Q: What is the starting design, and how does it sit on its target?

A: It is a nanobody directed at epoxyqueuosine reductase from Chloroflexota, possibly a single domain of that enzyme. All structures and binding effects here are model predictions, not laboratory measurements.

Target sequence: MKRAKRGGYLRNVAVALGNSGEPAAVRVLQGALESDPEPLVRGHSAWALGKLGTAESRRALDSALYKEKDPQVLAEIQSAFKIR

Starting nanobody: EVQLLESGGGLVQPGGSLRLSCAASGRTDSIIVMGWFRQAPGKGREFVATINYIADSTYYGDSVKGRFTISRDNSKNTAYLQMNSLRAEDTAVYYCAAIVRITGPLIEAESYNYWGQGTQVTVSS

Co-folded model of the target and the binder:
Amino acid sequence: MKRAKRGGYLRNVAVALGNSGEPAAVRVLQGALESDPEPLVRGHSAWALGKLGTAESRRALDSALYKEKDPQVLAEIQSAFKIR
Amino acid sequence: EVQLLESGGGLVQPGGSLRLSCAASGRTDSIIVMGWFRQAPGKGREFVATINYIADSTYYGDSVKGRFTISRDNSKNTAYLQMNSLRAEDTAVYYCAAIVRITGPLIEAESYNYWGQGTQVTVSS
């Protein structure tokens, strides 16, 4: 079974929560970024946090740099800081 | 092609303070993270503090949080480590380090591309 594209499911989560409350979306995505065992899910979460663009989203991205080991997730976090 | 030079180490009594400096030269515009590590005799390098230039943020090891402050002076390409409430356990050689490309966890020494020579800090009564 194909894995979902990162944009598909994380954009749907970000759009739904963004319309109802950005703090809830940030908390869900931060939890996934910090704790999900799959690098793909952590990377998708980083991308979504970058699109949300709040100060709290950027703090979550920054915090993840200290313990994240997967090179592709690290690349996603760095790219997320550059999303405007 | 980045060079780092630490200064400010010395002998201090418990409870005292020191301020370490790390002067960067060369291609300093490529630096995105500056950090401090320390190594006590017979031990591995321990993460102390990091300043992330992209996020404009700081991060501290648990053993120094609340006592040490990392900062920078962009006009001089210098990072500082203010060390307050020093304890005997803080005795170590302190190393400045820099990242130009993030490829591993920022708490790990292996993630840092450039290193200074180290400066000795000794806390003794």
């Amino acid at each position: 079974m194909k894995r979902a594209k990162r944009g598909g499911y994380l954009r749907n989560v970000a759009v739904a929560l963004g319309n109802s409350g950005e703090p809830a979306a940030v908390r869900v995505l931060q939890g996934a970024l910090e704790s999900d065992p799959e690098p793909l899910v952590r990377g998708h979460s980083a991308w979504a946090l970058g699109k949300l663009g709040t100060a709290e989203s950027r703090r979550a991205l920054d915090s993840a740099l200290y313990k994240e080991k997967d090179p592709q997730v690290l690349a996603e976090i760095q790219s997320a800081f550059k999303i405007r | 092609e980045v060079q780092l030079l630490e200064s400010g180490g010395g002998l201090v009594q418990p409870g005292g303070s020191l301020r370490l400096s790390c002067a960067a030269s060369g291609r300093t515009d490529s630096i995105i993270v500056m950090g401090w590590f320390r190594q006590a005799p017979g031990k591995g390098r321990e993460f102390v503090a990091t300043i992330n230039y992209i996020a404009d943020s700081t991060y501290y090891g648990d053993s120094v949080k609340g006592r040490f402050t990392i900062s920078r002076d962009n006009s001089k390409n210098t990072a500082y480590l203010q060390m307050n409430s020093l304890r005997a356990e803080d005795t170590a050689v302190y190393y400045c380090a820099a990242i130009v490309r993030i490829t591993g966890p920022l708490i790990e020494a292996e993630s840092y591309n450039y290193w200074g020579q180290g400066t000795q800090v000794t806390v003794s009564s």

Numbering is sequential along each chain, with no antibody scheme. The binder meets a mostly helical surface. In its CDR2, Asn52 and Ser57 hydrogen-bond to target Asp62, Thr50 and Tyr59 rest against target Tyr66, and Ile54 and Ala55 meet target Phe81. Its CDR3 lies across target Leu65, Tyr66, Leu74 and Gln78, held partly by backbone hydrogen bonds. Each step mutates the incumbent, the best design so far, which changes only when beaten.

Q: Imagine tryptophan in place of the binder's Ile54, which touches target Phe81. How does affinity compare?

A: Predicted affinity is lower. Tryptophan still meets Phe81 but finds no new partner, so its bulk may be hard to accommodate. Ile54 stays.

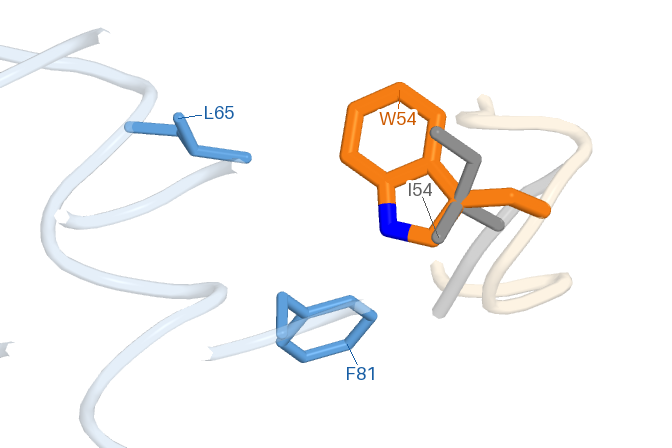
Tryptophan in place of Ile54 near target Leu65 and Phe81, with the old side chain gray, the new one orange and target residues blue. These views use one predicted model apiece and draw its polar contacts as dashes; a bond that most other predictions lack is treated as absent in the text.

Q: Binder Ile102, in CDR3, nestles against target Leu65, Leu74 and Gln78, and its backbone hydrogen-bonds to Gln78. Would lysine in its place be an improvement?

A: No, a large predicted setback, with no reliable placement of the binder. Burying a charge between leucines is probably too costly. Ile102 stays.

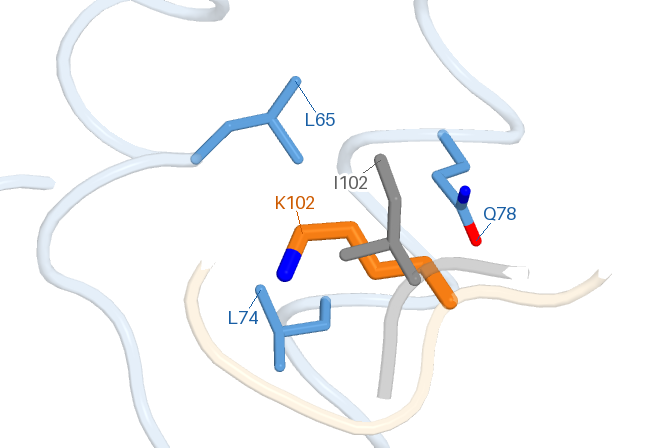
Lysine in place of Ile102, with target Leu65, Leu74 and Gln78.

Q: Can tyrosine in place of Ile32, a CDR1 residue that just grazes target Gln78, out-bind the incumbent?

A: No, it is predicted to fall short and is dropped. Tyrosine also only grazes Gln78, so the contacts leave the loss unexplained.

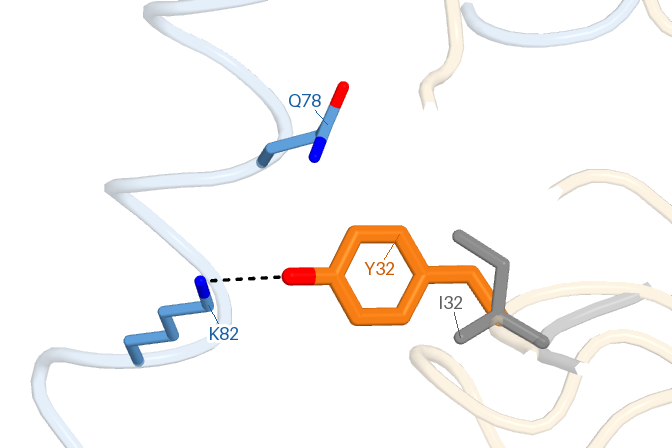
Tyrosine in place of Ile32, with target Gln78 and Lys82.

Q: Binder Leu106, in CDR3, leans on target Leu65 and Tyr66 and shares a backbone hydrogen bond with Leu65. Would glycine in its place bind less well?

A: Yes, far less well in the prediction, which settles on no dependable arrangement. Glycine removes the nonpolar side chain and probably makes the loop floppier. Leu106 stays.

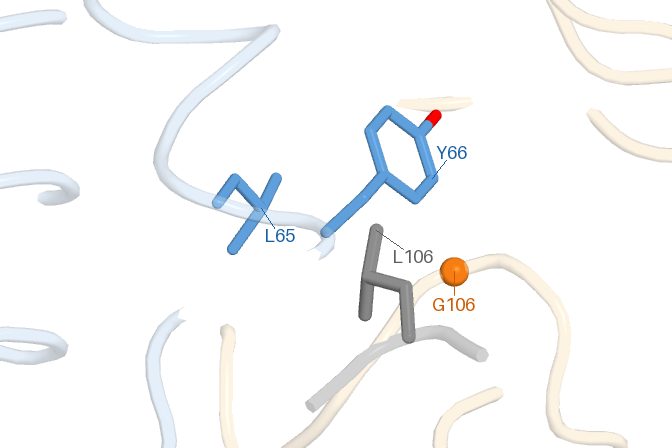
Glycine in place of Leu106, with target Leu65 and Tyr66.

Q: In CDR2, Ile54 touches target Phe81, while Ala55 touches both Phe81 and target Asp62. With valine in place of Ile54 and arginine in place of Ala55, is binding tightened or loosened?

A: Greatly loosened, by the look of the prediction, and the binder's position becomes uncertain. Valine may reach too little or arginine may crowd the site; the pair cannot tell us which. Neither is kept.

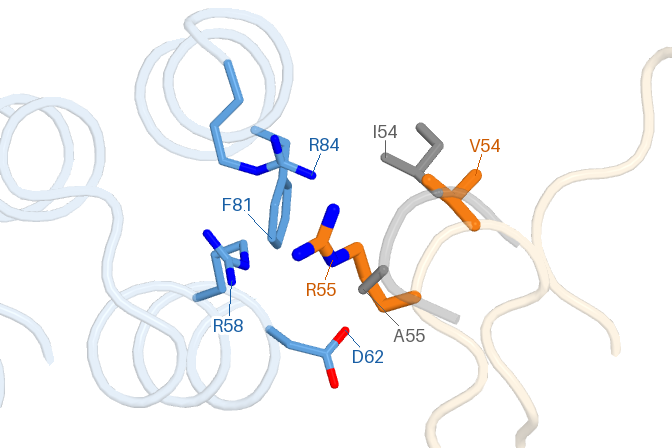
Valine in place of Ile54 and arginine in place of Ala55, with target Arg58, Asp62, Phe81 and Arg84.

Q: Take isoleucine in place of both Ala55, against target Asp62 and Phe81, and Leu106, against target Leu65 and Tyr66. Is that predicted to strengthen or weaken binding?

A: It is predicted to weaken it, so the incumbent stands. Binder Ile55 trades Phe81 for target Arg58, while Ile106 keeps leucine's contacts and Ile32 settles against target Gln78. Losing Phe81 may matter, though either mutation could be responsible.

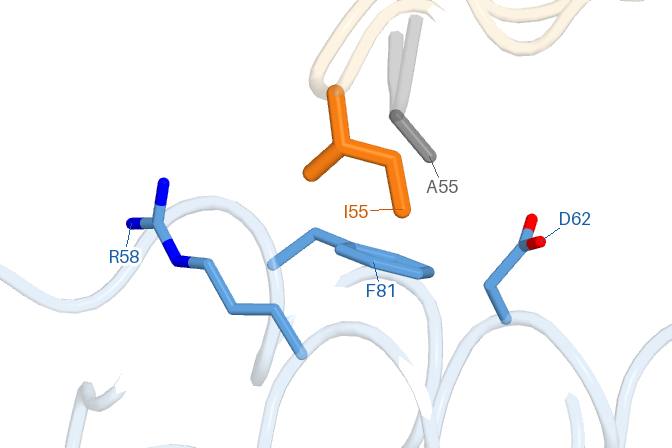
Isoleucine in place of Ala55, with target Arg58, Asp62 and Phe81.

Q: Imagine tryptophan in place of binder Ala55, beside target Asp62 and Phe81, plus tyrosine in place of Ile107, a CDR3 residue that touches target Tyr66 and bonds to its backbone. How does affinity compare?

A: It is computed to be lower, and both are dropped. Binder Trp55 meets only target Arg58, and Tyr107 merely brushes target Tyr66 and Lys69. Binder Asn52 and Ser57 gain hydrogen bonds to Tyr66, but Leu106 loses its backbone bond to target Leu65. The two large rings seem to shift the binder.

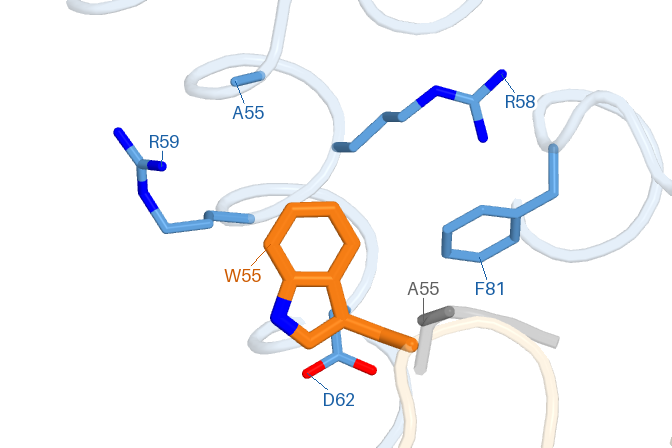
Tryptophan in place of binder Ala55, with target Arg58, Arg59, Asp62 and Phe81.

Q: Binder Ile102 lies against target Leu65, Leu74 and Gln78, and Leu106 against target Leu65 and Tyr66. Would tyrosine in place of Ile102 with glutamine in place of Leu106 improve things?

A: No, a predicted setback, so neither is kept. Both reach the same neighbors but lose their backbone hydrogen bonds. Binder Ser57 gains a bond to target Tyr66 as Ile107 slips off it. Touching the same residues apparently counts for less when CDR3 is poorly seated.

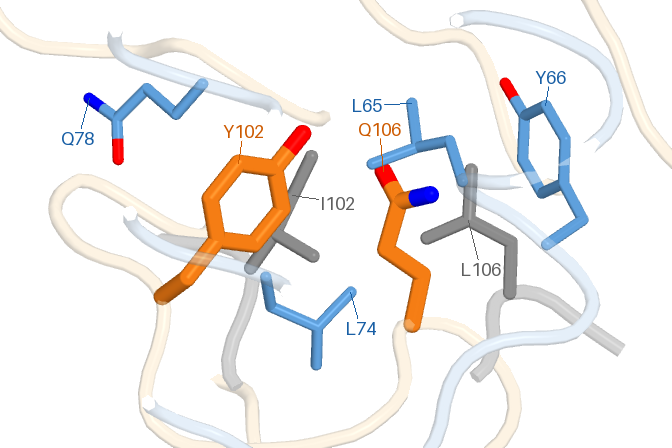
Tyrosine in place of Ile102 and glutamine in place of Leu106, with target Leu65, Tyr66, Leu74 and Gln78.

Q: Can phenylalanine in place of binder Asn52, which hydrogen-bonds to target Asp62, out-bind the incumbent?

A: No, it falls short in the model. The ring reaches target Leu65, Phe81 and Ile83 but cannot hydrogen-bond to Asp62. That polar pairing seems worth more than the added nonpolar contact, and Asn52 stays.

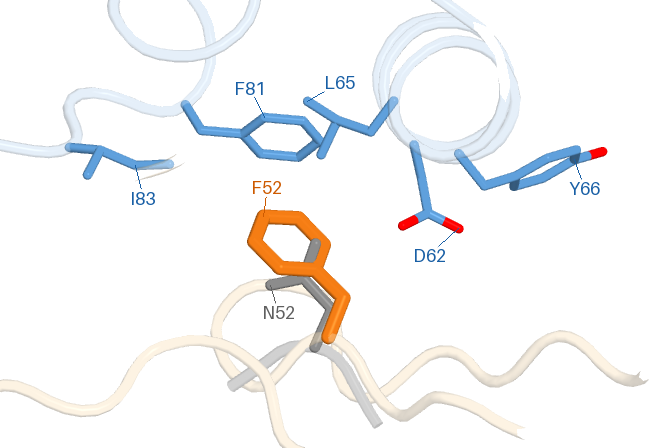
Phenylalanine in place of Asn52, with target Asp62, Leu65, Tyr66, Phe81 and Ile83.

Q: Binder Tyr59 and Leu106 both touch target Tyr66, and Leu106 also holds target Leu65. Would valine in place of each bind less well?

A: Yes, predicted binding is far poorer, with no trustworthy fit. Two shorter side chains probably leave Tyr66 poorly covered, though their shares cannot be separated. Both are dropped.

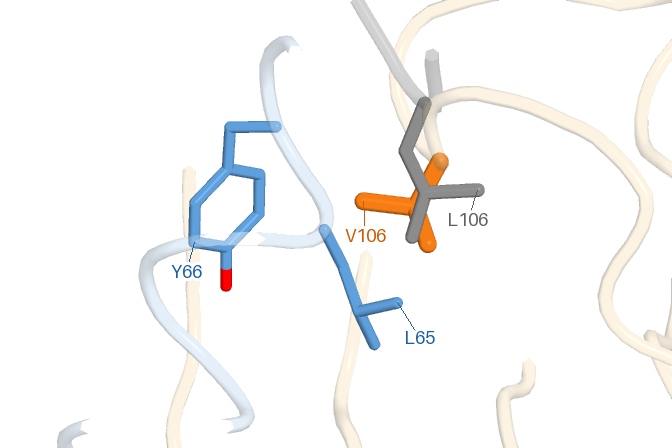
Valine in place of Leu106, with target Leu65 and Tyr66.

Q: Binder Gly104, in CDR3, skims target Leu65, Glu68 and Leu74, while Leu106 engages target Leu65 and Tyr66. Does arginine in place of Gly104, with isoleucine in place of Leu106, tighten or loosen binding?

A: It loosens predicted binding sharply, so the incumbent holds. Binder Arg104 only brushes Leu74, and Ile106 keeps its touch on Leu65 but loses Tyr66 and the backbone bond. Isoleucine retained those contacts earlier, which suggests that replacing the flexible glycine distorts the loop.

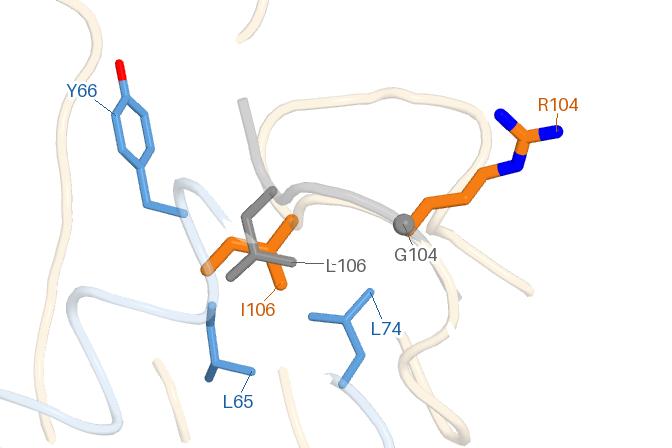
Arginine in place of Gly104 and isoleucine in place of Leu106, with target Leu65, Tyr66 and Leu74.

Q: Take leucine in place of binder Ile54, on target Phe81, and tryptophan in place of Tyr59, on target Tyr66. Is that predicted to strengthen or weaken binding?

A: It is predicted to strengthen it, and this variant becomes the incumbent. Binder Leu54 reaches target Gln78 as well as Phe81, and Trp59 covers target Ser63 as well as Tyr66. Binder Thr50 gains a hydrogen bond to Tyr66, while Ile107 eases away. Broader coverage may explain the gain, but neither mutation can claim it alone.

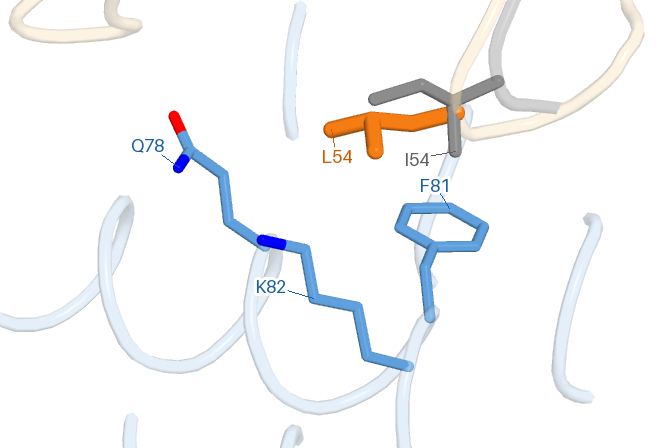
Leucine in place of Ile54, with target Gln78, Phe81 and Lys82.

Q: Imagine tyrosine back in place of binder Trp59, now on target Ser63 and Tyr66, plus serine in place of Ile107, now only grazing Tyr66. How does affinity compare?

A: Predicted affinity is higher, giving a new incumbent with Leu54, Tyr59 and Ser107. Tyr59 touches only Tyr66, Ser107 skims it, and binder Thr50 loses its hydrogen bond. Binder Pro105 moves from target Lys67 onto Tyr66, and Ile32 meets target Gln78. A small polar residue may let CDR3 settle better, although the reversal could contribute too.

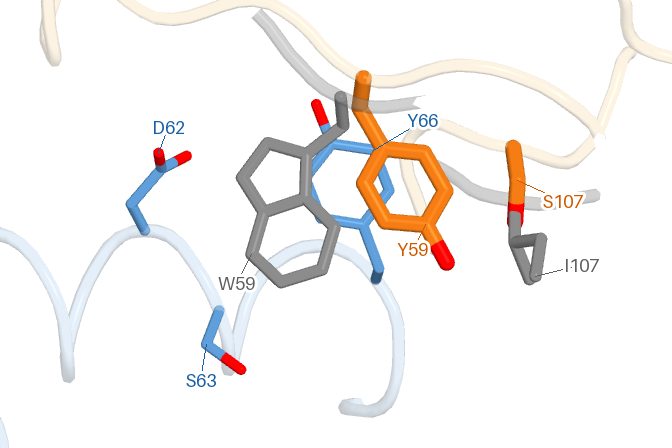
Tyrosine in place of Trp59 and serine in place of Ile107, with target Asp62, Ser63 and Tyr66.

Q: Would leucine in place of binder Tyr59, on target Tyr66, with arginine in place of Leu106, on target Leu65 and Tyr66, be an improvement?

A: No, a severe predicted setback, and both are dropped. Binder Leu59 still touches Tyr66, while Arg106 keeps the backbone bond and forms a salt bridge with target Asp62. But Arg106 gives up leucine's nonpolar contacts, and binder Ile32 and Leu54 leave target Gln78. The salt bridge and a few new contacts elsewhere apparently cannot compensate.

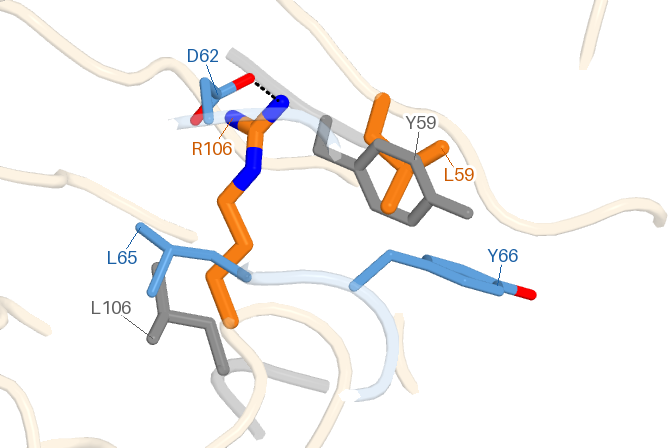
Leucine in place of Tyr59 and arginine in place of Leu106, with target Asp62, Leu65 and Tyr66.

Q: Binder Ile102 sits against target Leu65, Leu74 and Gln78, and Ser107 skims target Tyr66. Can leucine in place of Ile102 with tyrosine in place of Ser107 out-bind the incumbent?

A: No, it is predicted to fall far short, so neither is kept. Binder Leu102 loses Leu65 and the backbone bond to Gln78. Tyr107 meets Tyr66, but binder Pro105 leaves it and Leu106 loses its backbone bond. Either the altered branching or the added ring could be unseating CDR3.

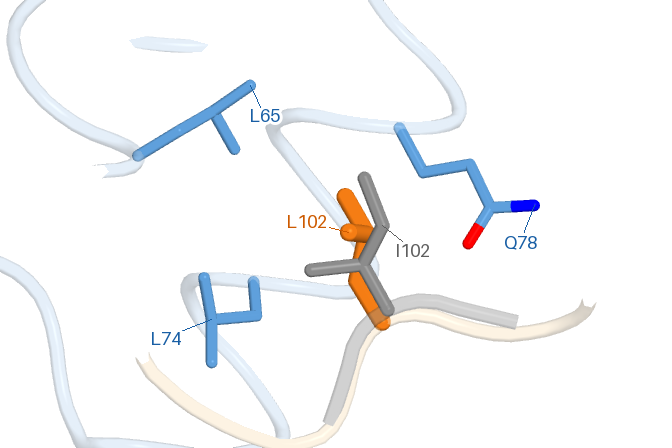
Leucine in place of Ile102, with target Leu65, Leu74 and Gln78.

Q: Would aspartate in place of binder Ile32, now resting against target Gln78, bind less well?

A: No, it is predicted to bind better and becomes the incumbent. Asp32 hydrogen-bonds to Gln78 and forms a salt bridge with target Lys82. Binder Val100 gains a backbone bond to Gln78, while Pro105 leaves target Lys69. A short acidic side chain probably suits this polar edge, offering a charge that isoleucine and tyrosine lack.

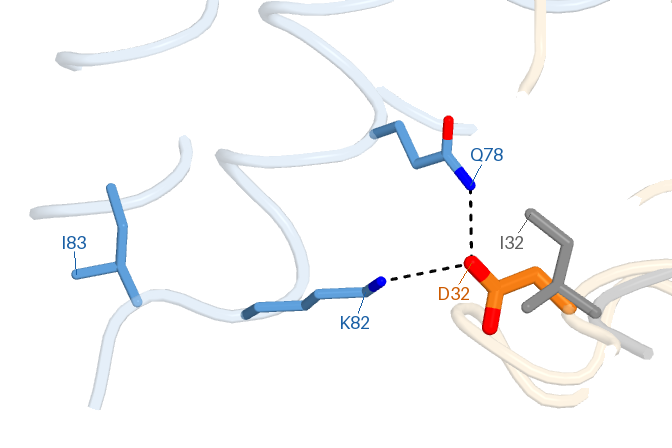
Aspartate in place of Ile32, with target Gln78, Lys82 and Ile83.

Q: Which design is best overall?

A: That one, which differs from the start at Asp32, Leu54 and Ser107. It is predicted to bind far better than the start, with a confidently modelled interface.

Final nanobody: EVQLLESGGGLVQPGGSLRLSCAASGRTDSIDVMGWFRQAPGKGREFVATINYLADSTYYGDSVKGRFTISRDNSKNTAYLQMNSLRAEDTAVYYCAAIVRITGPLSEAESYNYWGQGTQVTVSS

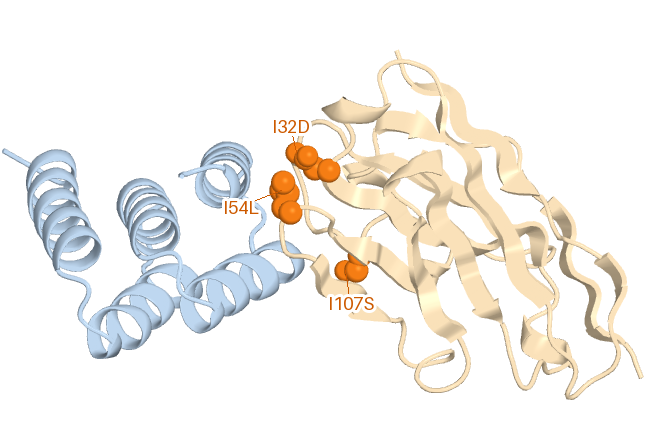
The final complex, with the target pale blue, the binder pale orange and the side chains that differ from the start as orange spheres.

Q: What does this target want from a binder?

A: The predictions favor a nonpolar center with polar partners around it. Binder Ile102 and Leu106 cover target Leu65, Tyr66 and Leu74 while anchoring CDR3 through backbone hydrogen bonds, and an aromatic residue at 59 flanks Tyr66. Binder Asn52 and Ser57 supply hydrogen bonds to target Asp62, and an acid at 32 pairs with target Gln78 and Lys82. Leucine at 54 and alanine at 55 suit target Phe81, and serine is accepted at 107, though these preferences rest largely on paired mutations.

The predictions disfavor a positive charge at binder position 102, glycine at 106, and large rings at 32, 52 and 54. More tentatively, they argue against bulk at 55, 104 or 107, and against trading the nonpolar contacts at 106 for a salt bridge.